A phenylalanine set among acidic side chains marks this site on the target, a DUF4178 domain-containing protein from Flavobacteriaceae. Against it lies a 63-residue minibinder with two helices. All structures and binding outcomes here are computed, not measured.

Target sequence: MFGKKEIFKLDKLKEGFTFKLKKAIWRISEIAEYDWNGDGRSIEYILKSEKSEEAFLEVEVLKGDYEIYFSKAISLDDYILRDAINTEEVIVFNDQFFLEEHYKGAYKNLTNRGSWENLKSYMFYNKSDDVLTIEDWGDGKYEVFYGEEIKTKSIKKITPN

Starting binder: MRRLEKLIDSLVRIIDRSERDFRRIIEEGGGDDPEAIREAVEDLIARVARMVRRMVKYLEAAQ

Predicted complex (target, then binder):
């Protein structure tokens, strides 16, 4: 049998690594970490495609498994985001989302050697299990992401730099 | 087990919201649209199943 494939731990990838996902090649440009104050920790890879598109891969290690989210930033007006958080529901792309989980914690960009910054994260789901994530950074600053959970097998051809 | 407590709270909220949705459907349509009721039940089942799968996953990780 021709040799075994090199096995990469998804939470141990480095800047410059590439992989195939969603019919595109993604390069890890930055690495960050979420710490949810005892409710979990995850690694985030900030990705660039060959067409200069930006995306995000969030990996949480569970005992013997991974929980993985792939998302892209989107833009929504702040009043929509504030209303979504208060009412626990929102319509995006003509589909209804409902708030199911929220966490309070901190985020640190490891590549840029940044400081831990506090945030609240609100995860909304639609009937198709798409995920809308609203991050509230305080002082009226929001980040919004649209994505989905993916399986480990969807990440292919991991290549070191 | 703090993550699990948060997931349990989320499950309770999902159930509470679904009960309100069923009540609204009945009041607005008089309960005469079985397809609307079927869709609401299927939606509830999907959300509950997702949360249960996550709870089991975190229970196993806590071992």
């Amino acid at each position: 049998m021709f040799g075994k494939k090199e096995i990469f731990k998804l939470d141990k990838l480095k800047e410059g690594f590439t992989f195939k996902l969603k019919k595109a090649i993604w390069r890890i440009s930055e690495i960050a970490e979420y710490d949810w104050n005892g409710d979990g920790r995850s690694i985030e890879y900030i990705l660039k495609s060959e067409k200069s598109e930006e995306a995000f891969l969030e990996v949480e290690v569970l005992k013997g498994d991974y929980e993985i989210y792939f998302s892209k930033a989107i833009s929504l007006d702040d009043y929509i985001l504030r209303d979504a958080i208060n009412t626990e529901e929102v319509i995006v792309f003509n589909d209804q989302f409902f708030l199911e989980e929220h966490y309070k914690g901190a985020y640190k960009n490891l590549t840029n050697r940044g400081s831990w910054e506090n945030l609240k994260s609100y995860m909304f789901y639609n009937k198709s299990d798409d995920v809308l994530t609203i991050e509230d950074w305080g002082d009226g600053k929001y980040e919004v992401f649209y994505g989905e959970e993916i399986k480990t097998k969807s990440i292919k051809k991991i290549t070191p730099n | 087990m703090r993550r699990l407590e948060k997931l349990i709270d989320s499950l309770v909220r999902i159930i509470d919201r679904s009960e309100r949705d069923f009540r609204r459907i009945i009041e607005e349509g008089g309960g005469d649209d079985p397809e609307a009721i079927r869709e609401a039940v299927e939606d509830l089942i999907a959300r509950v199943a997702r949360m249960v799968r996550r709870m089991v996953k975190y229970l196993e990780a806590a071992q």

Each mutant is made from, and compared with, the current lead, meaning the best design so far. Residues are the binder's unless marked as the target's.

Problem: In your view, is the Met51 to Gln mutant a gain or a loss for binding?

Solution: Seemingly neither; the prediction is a wash. Met51, in the second helix, only grazes target Glu100 and Glu101, while glutamine's amide hydrogen-bonds to both. Losses elsewhere, including Arg3's hold on target Tyr103, may offset this. The starting design stays.

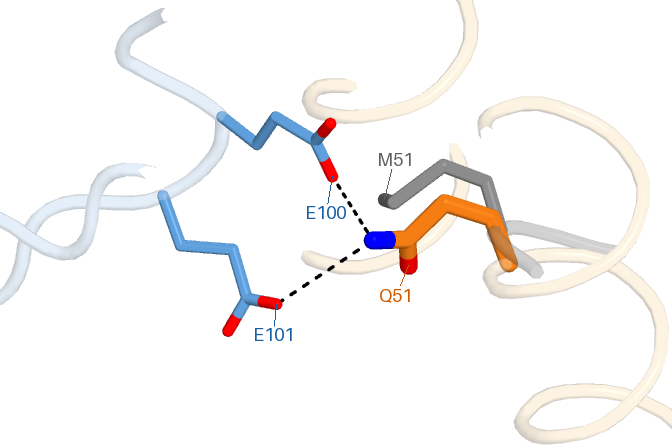
Met51 to Gln beside target Glu100 and Glu101, with the old side chain gray, the new one orange and target residues blue. Here and below, any dashes link polar atoms that lie close in one sampled model; the text counts only contacts that most of the models share.

Problem: What is the expected affinity change for Lys6 to Tyr with Arg17 to Lys?

Solution: A predicted increase, and both first-helix substitutions carry forward. Lys6 rests against target Asp39 and Tyr103; the tyrosine spreads over target Glu101, His102 and Tyr103, hydrogen-bonding to the histidine's backbone. Position 17 leaves target Phe98 to lie on target Glu88 and form a salt bridge, a pairing of opposite charges, with target Glu89. Either change could be responsible.

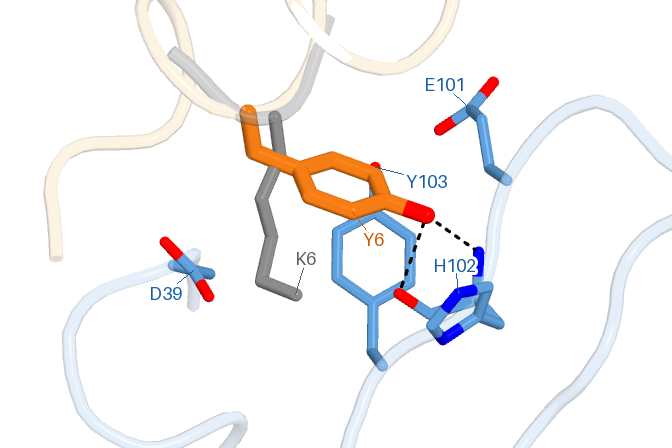
Lys6 to Tyr among target Asp39, Glu101, His102 and Tyr103.

Problem: How does the mutant with Arg3 to Lys and Asp21 to Arg bind compared with the current lead?

Solution: It is predicted to bind far more weakly, and is dropped. In the current lead, Arg3 in the opening loop pairs with target Glu60, while first-helix Asp21 sits near the similarly charged target Glu89. The mutant cannot be placed reliably, so its contacts offer no explanation.

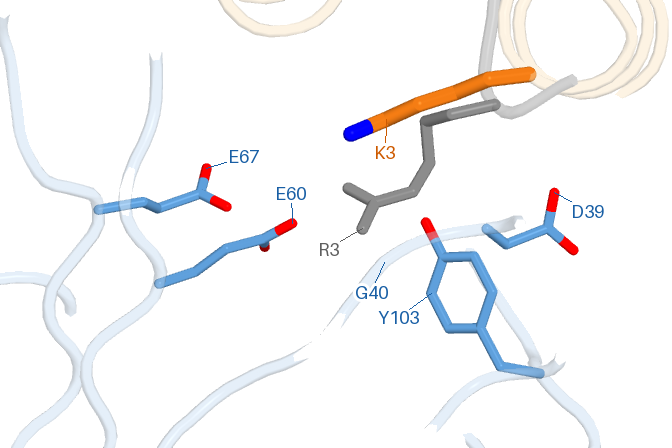
Arg3 to Lys, overlaid on the earlier pose, near target Asp39, Glu60 and Tyr103.

Problem: Gain, loss or no change from Tyr6 to Lys with Leu7 to Phe?

Solution: A computed gain, and both are kept. The restored Lys6 returns to target Asp39 while retaining target Tyr103 and the bond to target His102's backbone. Phe7 merely brushes target Glu101, against which leucine was packed. Arg2 gains a salt bridge to target Asp39, so the benefit may be indirect, and neither substitution can claim it alone.

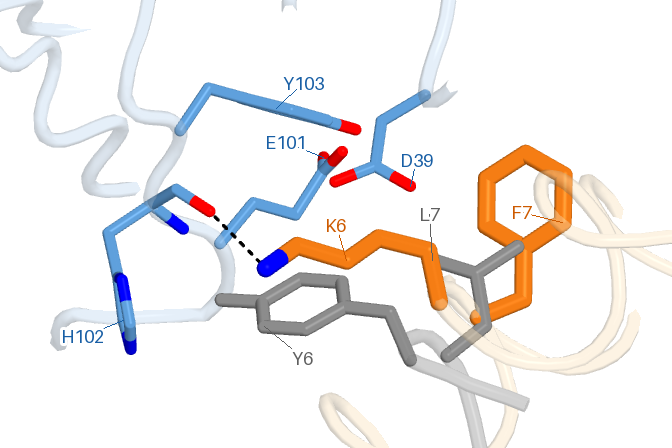
Tyr6 to Lys and Leu7 to Phe beside target Asp39, Glu101, His102 and Tyr103.

Problem: Does Arg54 to Lys leave binding intact?

Solution: Yes, and it improves predicted binding. In the second helix, Arg54 pairs with target Glu67 and Glu101 and hydrogen-bonds to target Tyr125. Lysine keeps all three, adding a salt bridge to target Glu149 and a hydrogen bond to target Tyr69. Its compact charged tip probably fits this cluster better than arginine's broad one. The current lead now carries Phe7, Lys17 and Lys54.

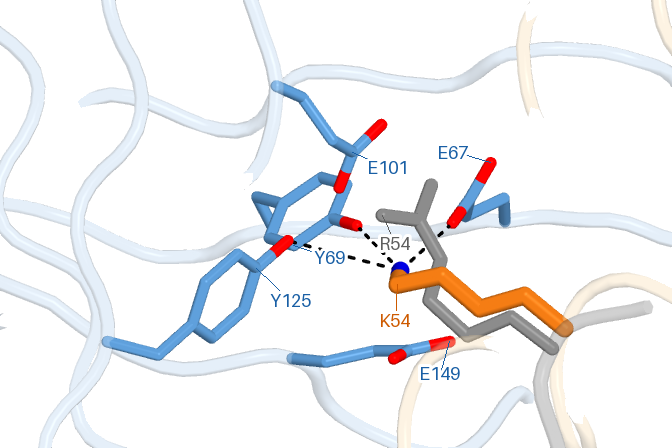
Arg54 to Lys among target Glu67, Tyr69, Glu101, Tyr125 and Glu149.

Problem: Would you call Asp21 to Arg with Asp43 to Ile a gain or a loss?

Solution: A large predicted loss, so neither is kept. The substitutions remove one acid near target Glu89 and another, on the second helix, lying against target Phe98. Both look chemically reasonable, yet no dependable bound arrangement emerges to explain the result.

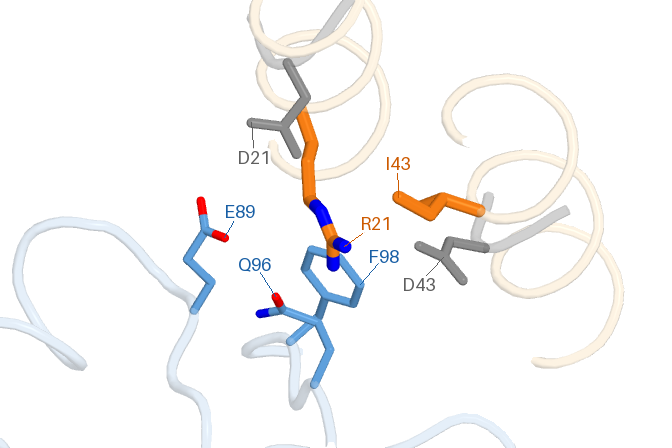
Asp21 to Arg and Asp43 to Ile, overlaid on the earlier pose, near target Glu89 and Phe98.

Problem: What affinity change do you expect from Arg3 to Lys with Glu39 to Asn?

Solution: None to speak of is predicted, and the current lead stays. Arg3 reaches target Glu60, Glu67 and Tyr103; lysine keeps only the first, but bonds to target Asp39's backbone, perhaps in compensation. Binder position 39 makes no lasting contact either way.

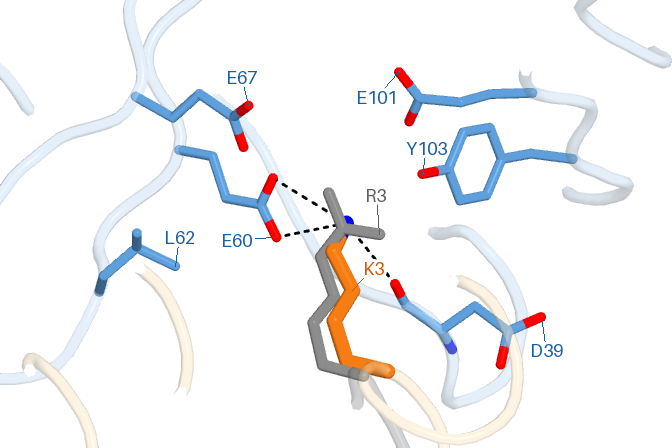
Arg3 to Lys near target Asp39, Glu60, Glu67 and Tyr103.

Problem: How does the mutant with Pro34 to Leu and Met51 to Gln compare with the current lead?

Solution: Its modelled binding is about the same, and it is set aside. Neither residue at position 34, in the second helix, engages the target. Gln51 again hydrogen-bonds to target Glu100 and Glu101, but Lys54 loses its bridge to target Glu149. New bonds need not bring a net gain.

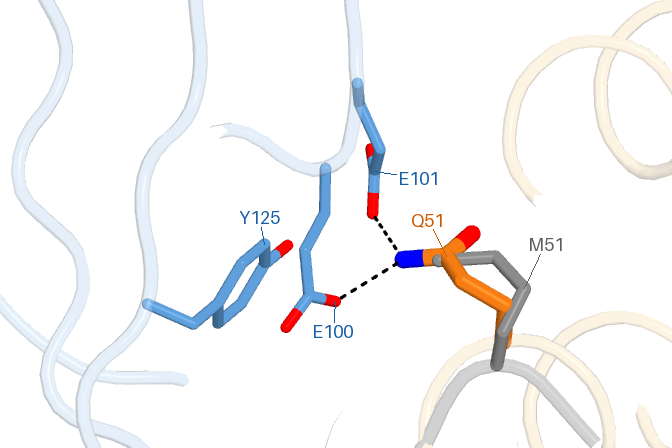
Met51 to Gln beside target Glu100, Glu101 and Tyr125.

Problem: Gain, loss or no change from Asp16 to Glu?

Solution: No appreciable change is computed. This first-helix position keeps its charge and has no stable target partner with either acid, which probably explains the indifference. Asp16 stays.

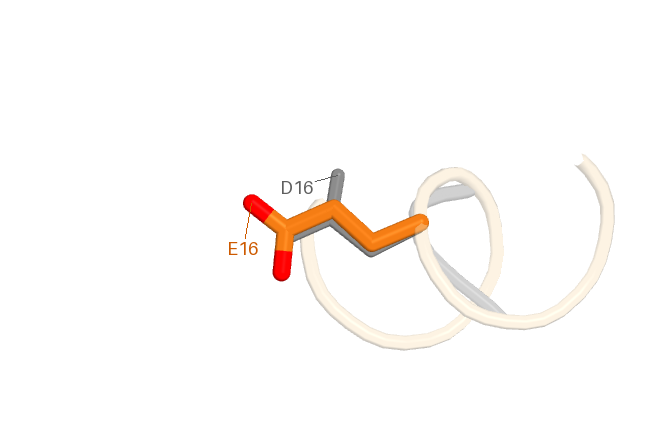
Asp16 to Glu, with no target residue close enough to draw.

Problem: Does Asp43 to Tyr with Lys57 to His leave binding intact?

Solution: No, it impairs predicted binding and is discarded. Position 43 stays against target Phe98. Lys57, late in the second helix, pairs with target Glu149 and bonds to target Tyr66's backbone; histidine, shorter and mostly neutral, manages only a hydrogen bond to that glutamate. The binder also shifts, and Arg3 loses its salt bridges. The missing charge is a plausible cause, though the tyrosine may contribute.

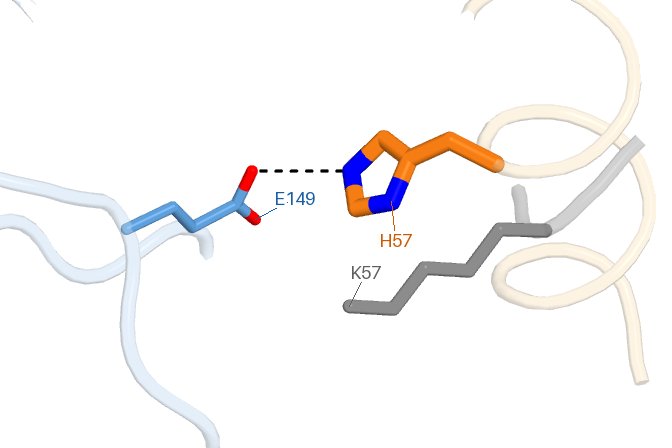
Lys57 to His beside target Glu149, with the old binder overlaid on the new pose.

Problem: Is Arg24 to Met with Asp43 to Glu a gain or a loss, in your view?

Solution: Seemingly a loss, by prediction, so the current lead stands. Arg24, on the first helix, forms a salt bridge with target Glu89 that uncharged methionine cannot replace. Glu43 still lies against target Phe98. The lost bridge may matter, but the substitutions are not separated.

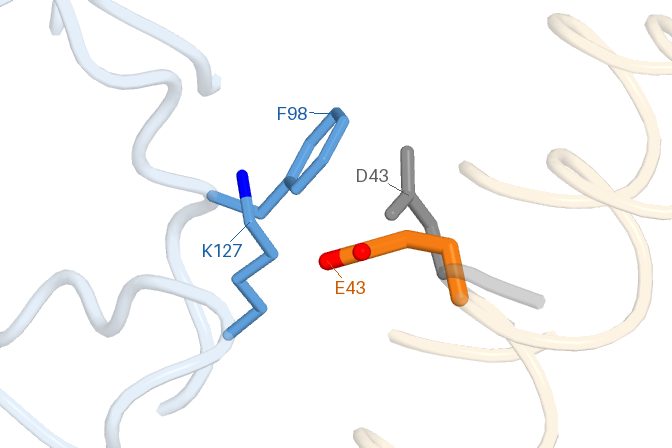
Asp43 to Glu near target Phe98 and Lys127.

Problem: What is the expected affinity change for Arg3 to Lys with Arg47 to Gly?

Solution: A large predicted decrease, with no trustworthy pose; neither is retained. Arg47, on the second helix, lies across target Phe98 and Glu100. Glycine removes that side chain and tends to loosen helices. Since Lys3 is tolerated alongside Asn39, suspicion falls mainly on Gly47.

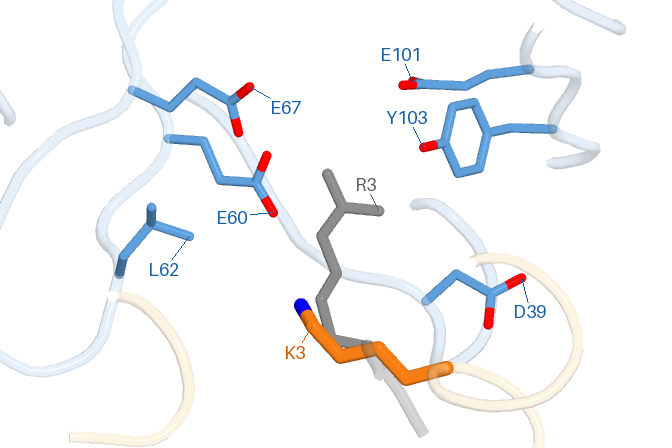
Arg3 to Lys among target Asp39, Glu60, Glu67 and Tyr103.

Problem: How does the mutant with Arg13 to Ser and Arg47 to Gly bind relative to the current lead?

Solution: Far more weakly, by prediction, and it is rejected. First-helix Arg13 touches and hydrogen-bonds to target His102, a long reach for serine. The mutant's placement is too uncertain to interpret, but another steep loss with Gly47 strengthens the suspicion without isolating it.

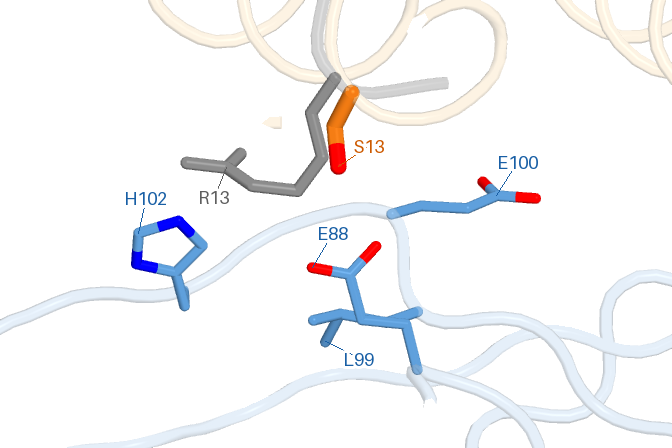
Arg13 to Ser near target Glu88, Leu99, Glu100 and His102.

Problem: Gain, loss or no change from Lys17 to Arg with Ala61 to Lys?

Solution: A computed loss, so Lys17 and Ala61 remain. Arginine keeps the bridge to target Glu89 but leans on target Phe98 instead of target Glu88, which also loses its bridge to Arg20. Near the second helix's end, position 61 trades target Leu62 for target Asp65 while staying beside target Lys63, where a lysine may be repelled. Either substitution could be costly.

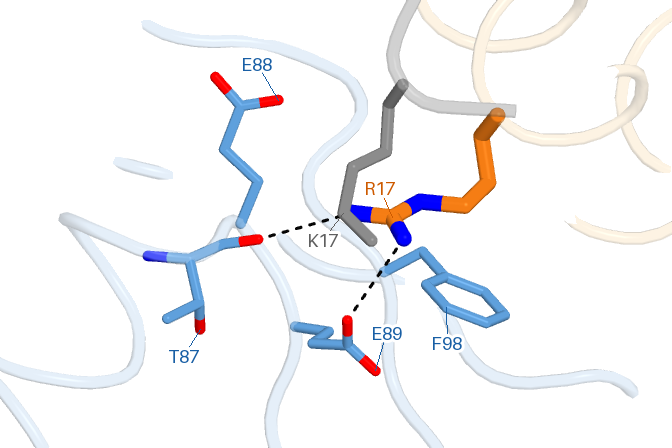
Lys17 to Arg near target Thr87, Glu88, Glu89 and Phe98.

Problem: Does Asp21 to Arg alone leave binding intact?

Solution: No, it severely impairs predicted binding, and Asp21 stays. Reversing a negative charge near target Glu89 looks attractive, but the arginine finds no steady partner. Elsewhere, contacts come and go, with Ile14 leaving target Glu100, and these hardly explain so large a drop. This substitution could account for both earlier losses that include it.

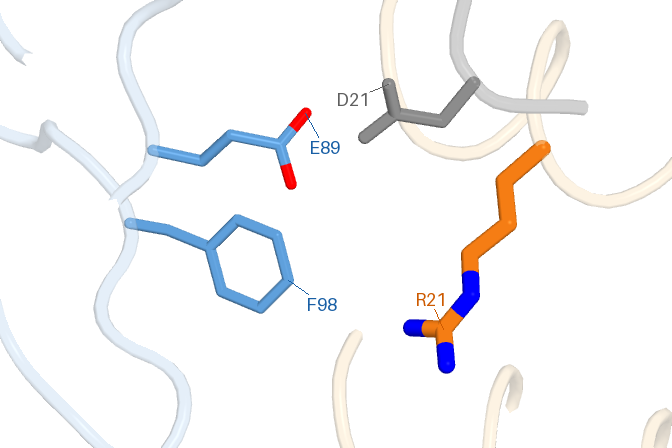
Asp21 to Arg near target Glu89 and Phe98.

Problem: Would you judge Arg3 to Lys alone a gain or a loss?

Solution: Seemingly neither; computed binding is level, and Arg3 stays. Lysine again gives up target Glu67 and Tyr103, keeps the bridge to target Glu60 and reaches target Asp39's backbone. Either positive side chain appears to serve.

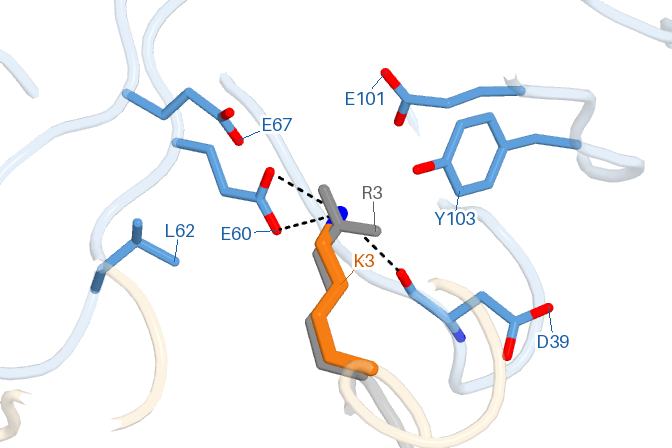
Arg3 to Lys beside target Asp39, Glu60, Glu67 and Tyr103.

Problem: What affinity change do you expect from Tyr58 to Gln with Ala62 to Leu?

Solution: A predicted increase, and both are kept. Toward the second helix's end, Gln58 gives up tyrosine's contact with target Leu62, while binder Leu62, like alanine, only skims target Lys63. These contacts do not explain the gain. The opening loop rearranges, which may help: Met1's backbone bonds to target Glu60 and Arg2 pairs with target Glu67 and Glu101, as Arg3 releases its former salt bridges.

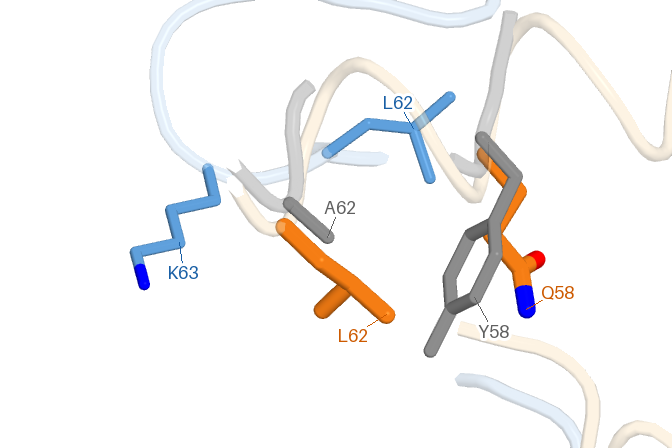
Tyr58 to Gln and Ala62 to Leu beside target Leu62 and Lys63.

This mutant is the best design overall, carrying Phe7, Lys17, Lys54, Gln58 and Leu62. It is predicted to bind far better than the start, with a confidently modelled interface.

Final binder: MRRLEKFIDSLVRIIDKSERDFRRIIEEGGGDDPEAIREAVEDLIARVARMVRKMVKQLEALQ

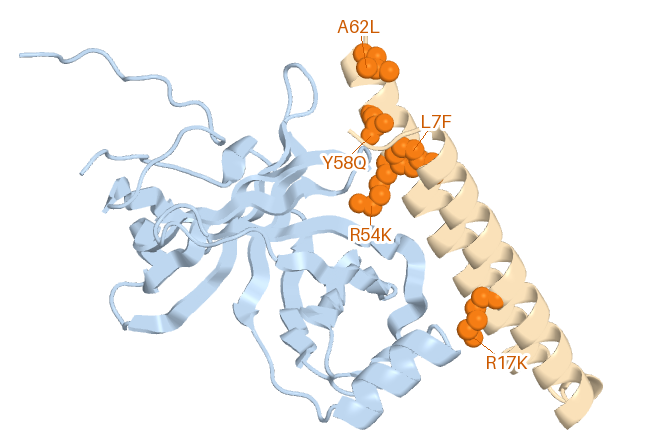
The final complex, with the target pale blue, the binder pale orange and side chains that differ from the start as orange spheres.

Against this acidic target, the predictions favor carefully placed positive side chains. The clearest case is lysine over arginine at 54, amid target Glu67, Glu101 and Glu149. Basic residues at 2, 3 and 6 cover the region around target Asp39 and Tyr103, Arg13, Lys17 and Arg20 meet target Glu88 and Glu89, and Arg50 and Lys57 supply further salt bridges. Paired substitutions suggest keeping Arg47's long side chain over target Phe98 and Glu100, along with the charges at 24 and 57.

The predictions tolerate the substitutions tried at 16, 34, 39 and 51 without rewarding them. They disfavor both mutants with glycine at 47 and, most clearly, arginine in place of Asp21, however inviting the neighboring target acid looks.